# Fitting a nanobody to a DUF5615 PIN-like protein

How does a binder cover greasy side chains without stranding the charges beside them? That was the problem on this DUF5615 family PIN-like protein from the Bacteroidota/Chlorobiota group, where Leu23, Leu28 and Tyr40 lay among acidic Asp20 and Asp27 and polar Gln36 and Asn44.

The target sequence: MVRFLVDANLPKYFSFWSSDEYLHVSDLGTDLLDSQTWTYAKNNQLTIISKDSDFSARIINKEPPPKVIHVKIGNMKIGELYDFIGKRWEEILEMNTKCKLVKAYSDKILGVD

The starting nanobody: EVQLVESGGGLVQAGGSLRLSCAASGSISNAIVVGWYRQAPGKQRVVVASIVDEDMTVYSNSVKGRFTISRDNAKNTVYLQMNSLKPEDTAVYYCWLRPTVRTEYWGQGTQVTVSS

The two are predicted to dock like this:
């Protein structure tokens, strides 16, 4: 069952979101607007994973669904992204179960309910 | 295994219209997405239009207002109505179906040629 929608600003071919629980926006075959990405995630009760601040700003005054994981680590090389996510992914996912927004920085993870 | 067969392509003058059809050998109901891609000579295959979750229609900027995607689930068929055709719409048009996260199917393609 799909639980997550990975935005276009993150890689599609990435081991941490390669299972059946993850869709990448490119799997929908189009350049979805942020509003369409939001609507799809809302209708399917998904968590959006994105580097885009628009989703984290949008969720502030809204109730889930959707939820948001905001990856705030700047422009990392793919190897650096892999190492960061590999160290923190379980913690990020656990916080996501309890928070509508998770902000994941290079040095900390913050939950917003 | 689903097979997709496109029809309706051809030669048309600029400003004209064509309607493409894509017949699926299996159900298209409850698919994550159905849609159309096109590939112009020497270019990458790009999305034209899709229907996400049965009712969210999404169009590339180059075709908005001119093309309309639709579907008939009873006939397992997807359509692309193409109006106000321009020479830059010349391409092979491919039907595309994603029934699940891991599975997608493509048609063989149908040629659309728009002459000036």
């Amino acid at each position: 069952m799909v639980r997550f929608l990975v935005d276009a600003n993150l890689p599609k071919y990435f081991s941490f979101w390669s299972s059946d629980e993850y869709l990448h926006v490119s799997d929908l075959g189009t350049d979805l607007l942020d509003s369409q990405t939001w609507t799809y995630a809302k209708n399917n009760q998904l968590t959006i994973i994105s580097k885009d601040s628009d989703f984290s700003a949008r969720i502030i005054n809204k109730e889930p669904p959707p939820k948001v994981i905001h990856v705030k680590i700047g422009n990392m090389k793919i190897g650096e992204l892999y190492d960061f996510i590999g160290k923190r992914w379980e913690e990020i996912l656990e916080m996501n179960t309890k928070c509508k927004l998770v902000k994941a920085y290079s040095d900390k993870i913050l939950g917003v309910d | 295994e689903v097979q997709l067969v496109e029809s309706g392509g051809g030669l048309v003058q600029a400003g004209g219209s064509l309607r493409l059809s894509c017949a699926a050998s299996g159900s298209i109901s409850n698919a994550i997405v159905v849609g159309w891609y096109r590939q112009a000579p020497g270019k990458q295959r790009v999305v034209v239009a899709s229907i996400v979750d049965e009712d969210m229609t999404v169009y590339s900027n180059s075709v908005k207002g001119r093309f309309t995607i639709s579907r008939d689930n009873a006939k397992n068929t997807v359509y692309l109505q193409m109006n106000s055709l321009k020479p830059e719409d010349t391409a092979v048009y491919y039907c595309w179906l994603r029934p699940t996260v891991r599975t997608e199917y493509w048609g063989q393609g149908t040629q659309v040629t728009v002459s000036s």

All structures and binding effects here were computed, and none was measured. Numbering runs sequentially along each chain, without an antibody scheme. Each step made substitutions in the parent, the best nanobody up to that point.

## Step 1: I32R and D53S

Binder Ile32, in CDR1, grazed target Leu23, Leu28 and Tyr40. Asp53, in CDR2, lay against Tyr40 and hydrogen-bonded to Asn44. The predicted effect was strongly negative, and no reliable binding geometry emerged. A charged arginine may have suited those greasy neighbors poorly.

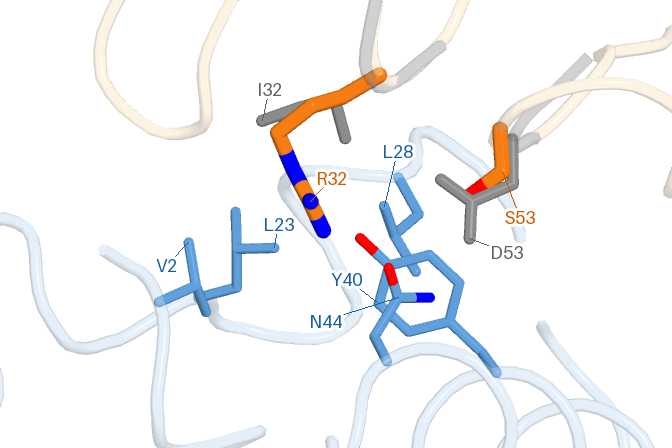
I32R and D53S overlaid on the parent's pose near target Leu23, Leu28, Tyr40 and Asn44, with old side chains gray, new ones orange and target residues blue. In every panel, a dashed line is a polar contact in that particular model; the description keeps to bonds found in a majority of the models.

## Step 2: D53S and R102F

D53S returned with a substitution at CDR3's Arg102, which formed a salt bridge with target Asp20. This pair came out ahead in the prediction and became the parent.

Ser53 made no steady contact, while Phe102 rested on target Ser19 and Asp20. Binder Val101 shifted from Leu23 to Asp20, and contacts with target Thr30 and Thr39 loosened. Perhaps a broad ring served this loop better than an exposed salt bridge, though either substitution could have been responsible. Serine's acceptance pointed to Arg32 as step 1's problem.

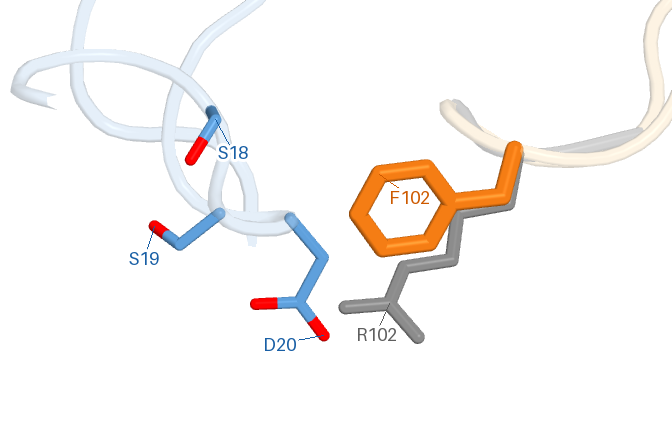
R102F beside target Ser18, Ser19 and Asp20.

## Step 3: M56D and V101T

Binder Met56, in CDR2, lay on target Gln36 and Tyr40, and Val101 touched Asp20. The variant scored far below the parent and could not be placed with confidence. Both substitutions made nonpolar contacts polar, and burying aspartate against a helix was probably costly.

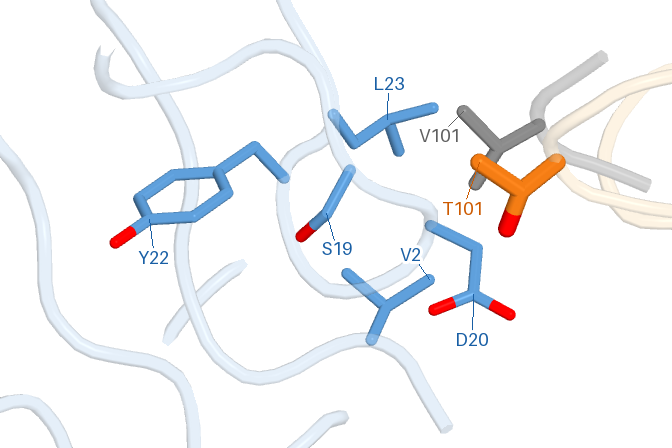
V101T superimposed on the parent's pose near target Asp20 and Leu23.

## Step 4: V33H and R98T

Binder Val33 brushed target Asp27 and Leu28. Arg98, in CDR3, sat near the like-charged target Lys12 but held Asp27 through a salt bridge and a backbone hydrogen bond. The substitutions were predicted to destabilize the complex severely, leaving its arrangement uncertain. Threonine lacked arginine's reach and charge, and histidine may have crowded position 33.

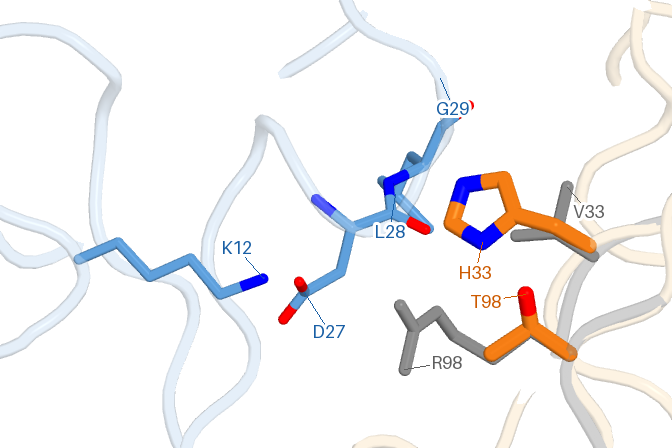
V33H and R98T on the parent's pose, with target Lys12, Asp27 and Leu28.

## Step 5: V52P and M56Y

In CDR2, Val52 touched target Leu28 and Tyr40, next to Met56 on Gln36 and Tyr40. The pair came out far behind in the prediction.

Pro52 kept both partners. Tyr56 hydrogen-bonded to the Gln36 backbone and touched Thr39, but left Tyr40. That loss, or proline's constraint on the backbone, may have outweighed the new bond.

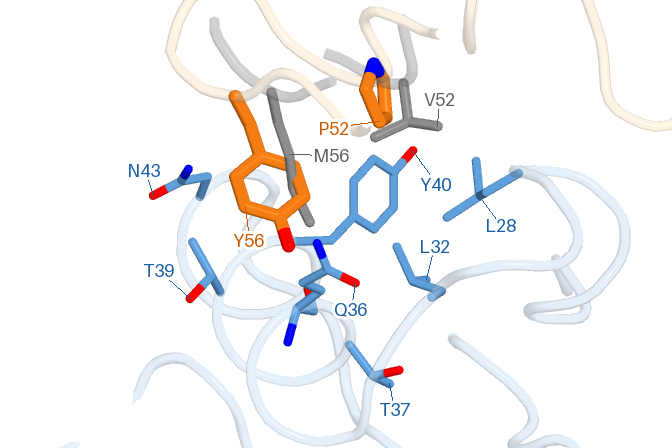
V52P and M56Y near target Leu28, Gln36, Thr39 and Tyr40.

## Step 6: S53L and R98G

Binder Ser53 had no steady partner, whereas Arg98 gripped target Asp27. The predicted effect was sharply negative, with no dependable pose. Glycine removed the charged side chain altogether, a plausible cause, although leucine's bulk could also have mattered.

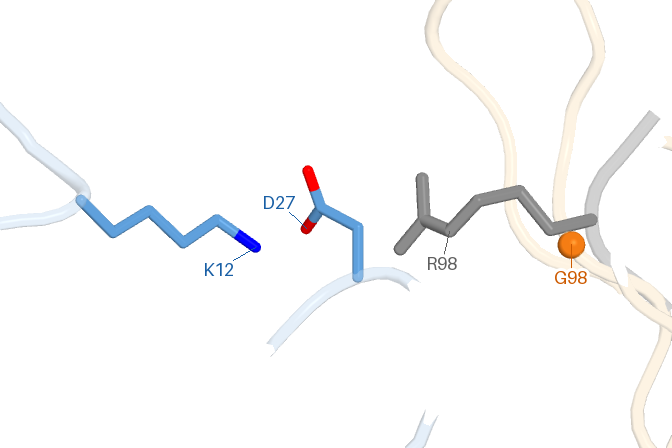
R98G laid onto the parent's pose beside target Lys12 and Asp27.

## Step 7: M56V and W96Y

Binder Met56 contacted target Gln36 and Tyr40, and CDR3's Trp96 covered Leu28 and Gly29. This variant scored well below the parent, and its placement was unresolved. Both side chains shrank, possibly leaving gaps. Glycine's exposed backbone can make a good seat for a ring as broad as tryptophan's.

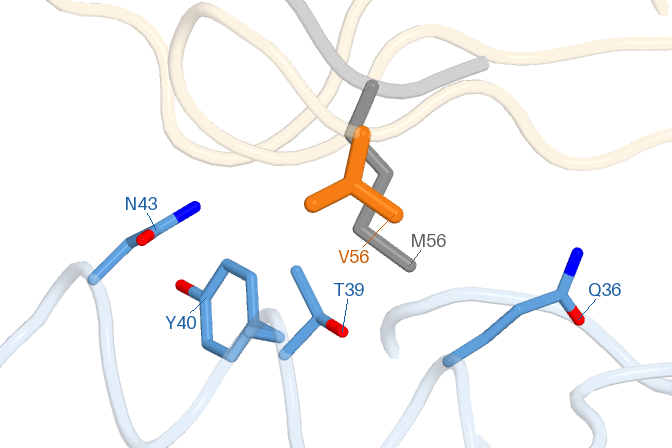
M56V near target Gln36, Thr39 and Tyr40.

## Step 8: S53T and F102M

Binder Ser53 was still unengaged, and Phe102 lay over target Ser19 and Asp20. The variant came out behind in the prediction.

Thr53 gained contact with target Tyr40, but Met102 only skimmed Ser18 and Asp20. The flexible chain seemed to cover this loop less well than the flat ring.

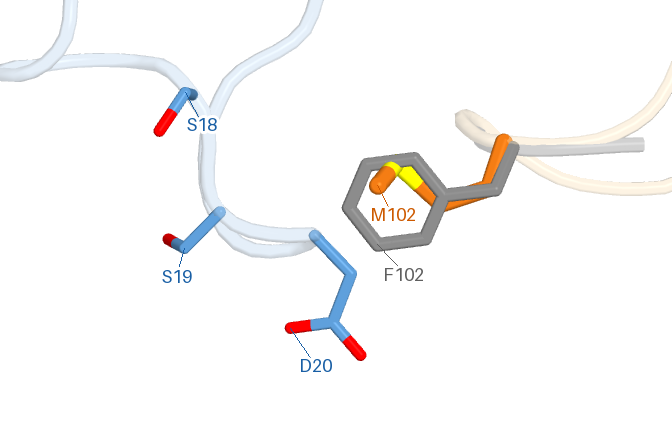
F102M beside target Ser18, Ser19 and Asp20.

## Step 9: S53V and R98N

These substitutions replaced the binder's idle Ser53 and its Arg98, the partner of target Asp27. They were predicted to destabilize the complex greatly, and no convincing pose formed. Asparagine could donate hydrogen bonds, but was probably too short and, being neutral, offered no salt bridge.

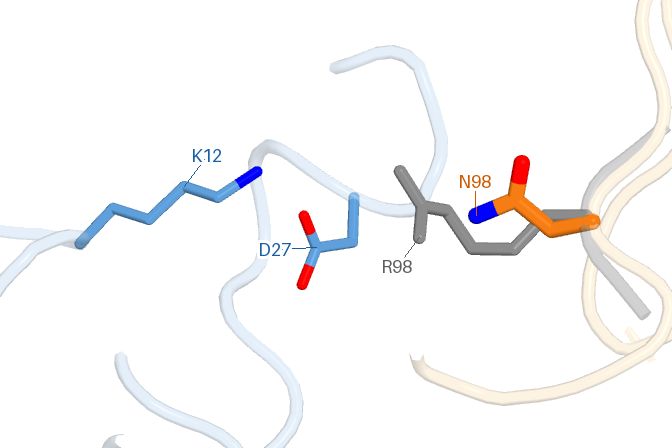
R98N overlaid on the parent's pose near target Lys12 and Asp27.

## Step 10: V33I and R98H

Binder Val33 lightly touched target Asp27 and Leu28, beside Arg98's bonds to Asp27. The variant scored far below the parent, without a trustworthy orientation. Isoleucine added just one carbon, so suspicion fell more on histidine, which is shorter than arginine and usually uncharged.

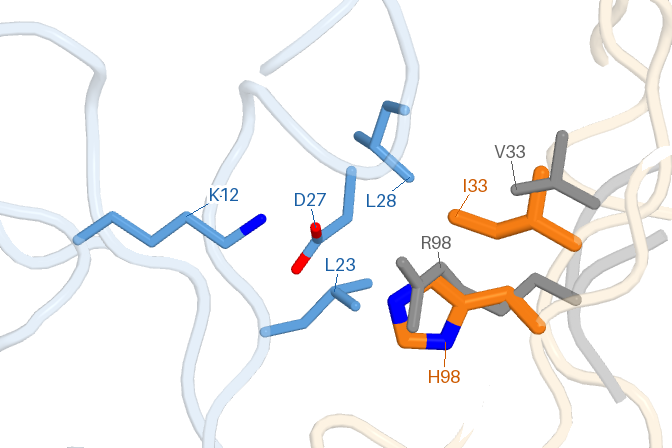
V33I and R98H with target Lys12, Asp27 and Leu28.

## Step 11: I32K and F102I

In this parent, binder Ile32 rested on target Leu23, and Phe102 on Ser19 and Asp20. The predicted effect was heavily negative, and the docking became uncertain. Lysine, like arginine earlier, probably brought charge to a greasy patch, while isoleucine gave up the ring's flat face.

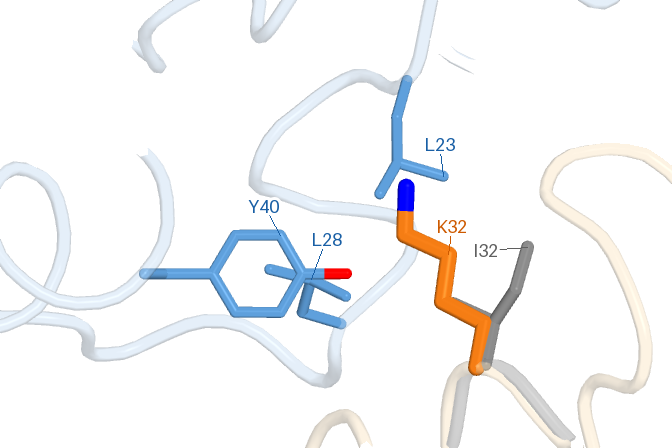
I32K on the parent's pose near target Leu23, Leu28 and Tyr40.

## Step 12: V52M and M56L

Binder Val52 and Met56 shared target Tyr40, and also touched Leu28 and Gln36, respectively. The pair was predicted to stabilize the complex and was carried forward.

Met52 retained Leu28 and Tyr40, while Leu56 settled on Thr39 and Tyr40. Elsewhere, binder Ser53 hydrogen-bonded to target Asn44, Glu54 reached Asn43, and framework Val47 regained Thr30. Together, the two hydrophobic side chains apparently seated CDR2 more snugly along the helix.

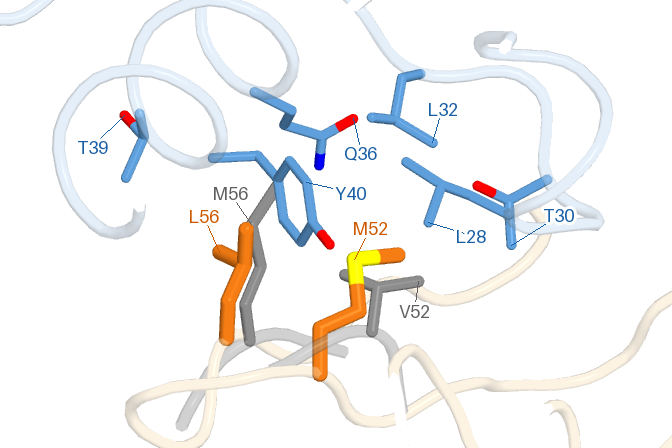
V52M and M56L near target Leu28, Gln36, Thr39 and Tyr40.

## Step 13: L56H and V58I

Binder Leu56 sat on target Thr39 and Tyr40, and Val58 on Thr30 and Gln36. In the prediction this variant fell far behind, with no well-defined pose. A polar ring may have fitted leucine's place poorly, or the larger isoleucine may have crowded the helix.

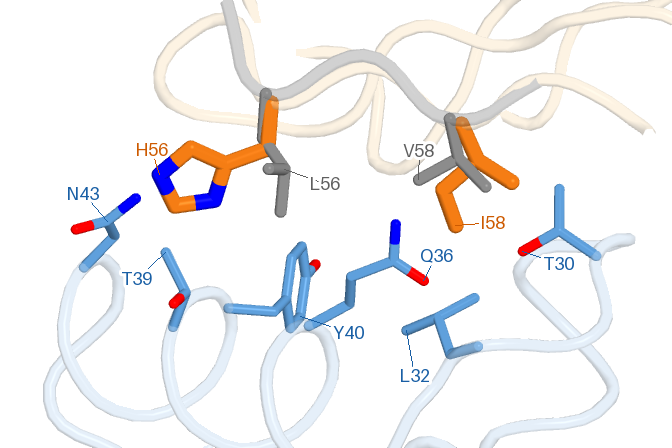
L56H and V58I superimposed on the parent's pose, with target Thr30, Gln36, Thr39 and Tyr40.

## Step 14: I32L and S50T

Binder Ile32 touched target Leu23, while CDR2's Ser50 grazed Leu28 and Thr30. The predicted effect was positive, making this the new parent.

Leu32 contacted both Val2 and Leu23 of the target, and its backbone hydrogen-bonded to Tyr40. Thr50 merely brushed Leu28. The contacts suggested that leucine's more distant branch point helped, although it was not tested alone.

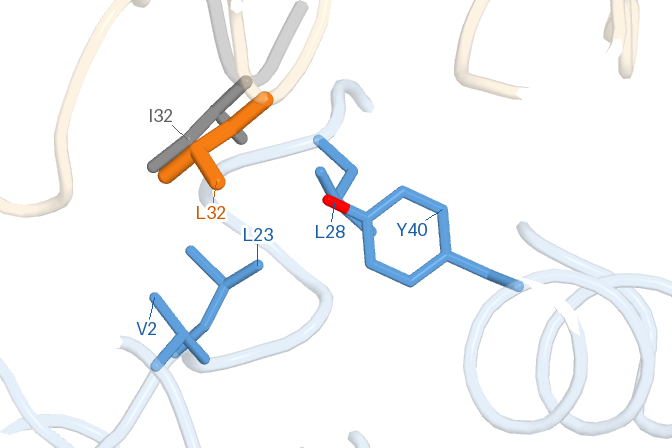
I32L among target Val2, Leu23, Leu28 and Tyr40.

## Step 15: L32F and F102R

Binder Leu32 engaged target Val2, Leu23 and Tyr40, and Phe102 covered Ser19 and Asp20. The variant scored far below the parent and found no credible placement. Arg102 had been compatible with the starting pose, so an oversized Phe32 seemed the likelier disruption.

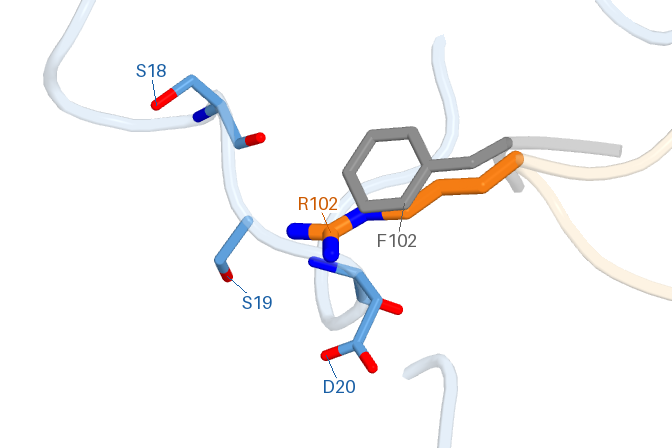
F102R laid onto the parent's pose beside target Ser19 and Asp20.

## Step 16: L32I and V101T

Here binder Leu32, on target Val2, Leu23 and Tyr40, reverted to isoleucine, and threonine replaced Val101, which touched Asp20 and Leu23. The pair was predicted to destabilize the complex substantially.

Ile32 kept only Leu23. Thr101 hydrogen-bonded to the Asp20 backbone but lost Leu23. The new bond apparently could not repay the lost nonpolar contacts and the missing bond to Tyr40.

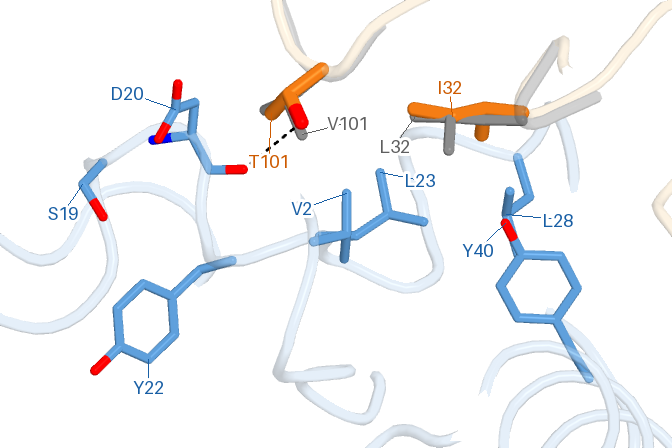
L32I and V101T near target Val2, Asp20, Leu23 and Tyr40.

## Step 17: T50F and W96Y

Binder Thr50 just reached target Leu28, and Trp96 spanned Leu28 and Gly29. The prediction put this variant far behind, with its binding geometry undetermined. Phenylalanine may have lacked room, and tyrosine again offered less surface than tryptophan.

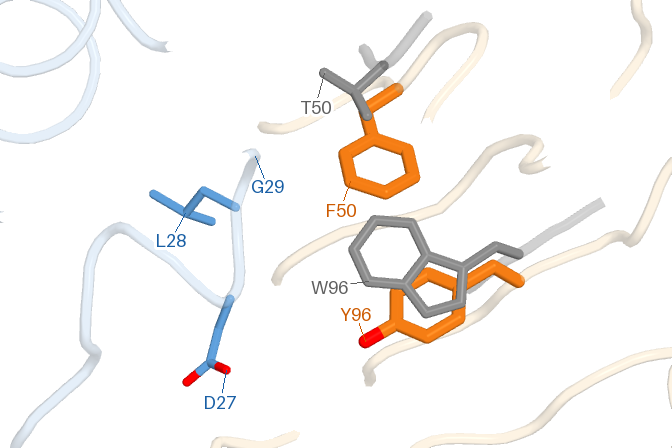
T50F and W96Y near target Asp27, Leu28 and Gly29.

## The resulting nanobody

The best design came from step 14 and carried I32L, S50T, V52M, D53S, M56L and R102F. It scored far above the start, with a confidently predicted interface.

Its sequence: EVQLVESGGGLVQAGGSLRLSCAASGSISNALVVGWYRQAPGKQRVVVATIMSEDLTVYSNSVKGRFTISRDNAKNTVYLQMNSLKPEDTAVYYCWLRPTVFTEYWGQGTQVTVSS

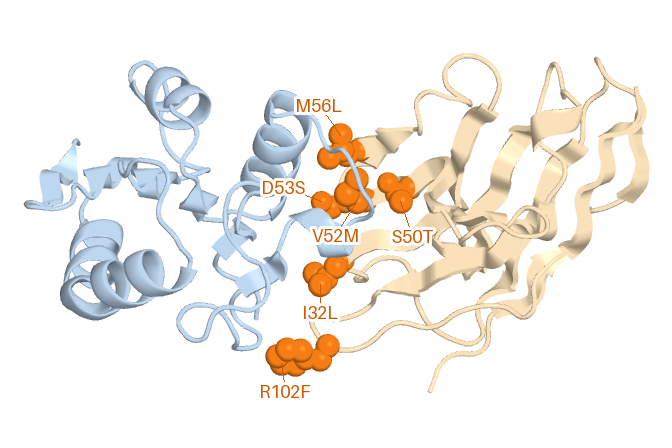
The final complex, with the target pale blue, the binder pale orange and side chains that differ from the start as orange spheres.

## What this target wants

The predictions favored closely fitting hydrophobic side chains. On the binder, that meant leucine at 32 against target Val2 and Leu23, Met52 and Leu56 around Tyr40, and Trp96 over Leu28 and Gly29. Val101 and Phe102 covered the target's Asp20 loop, while Val33, Val47 and Val58 supplied further packing.

Two polar positions completed the modelled interface: a small serine at 53, bonded to target Asn44, and the long arginine at 98, against Asp27 and its backbone. Every variant lacking Arg98 fared far worse.

The predictions argued against charge or an aromatic ring at binder position 32, polar or shortened side chains at 56, a smaller ring at 96, and trading nonpolar contact at 101 for a hydrogen bond. Because substitutions always came in pairs, these single-position preferences remained inferences.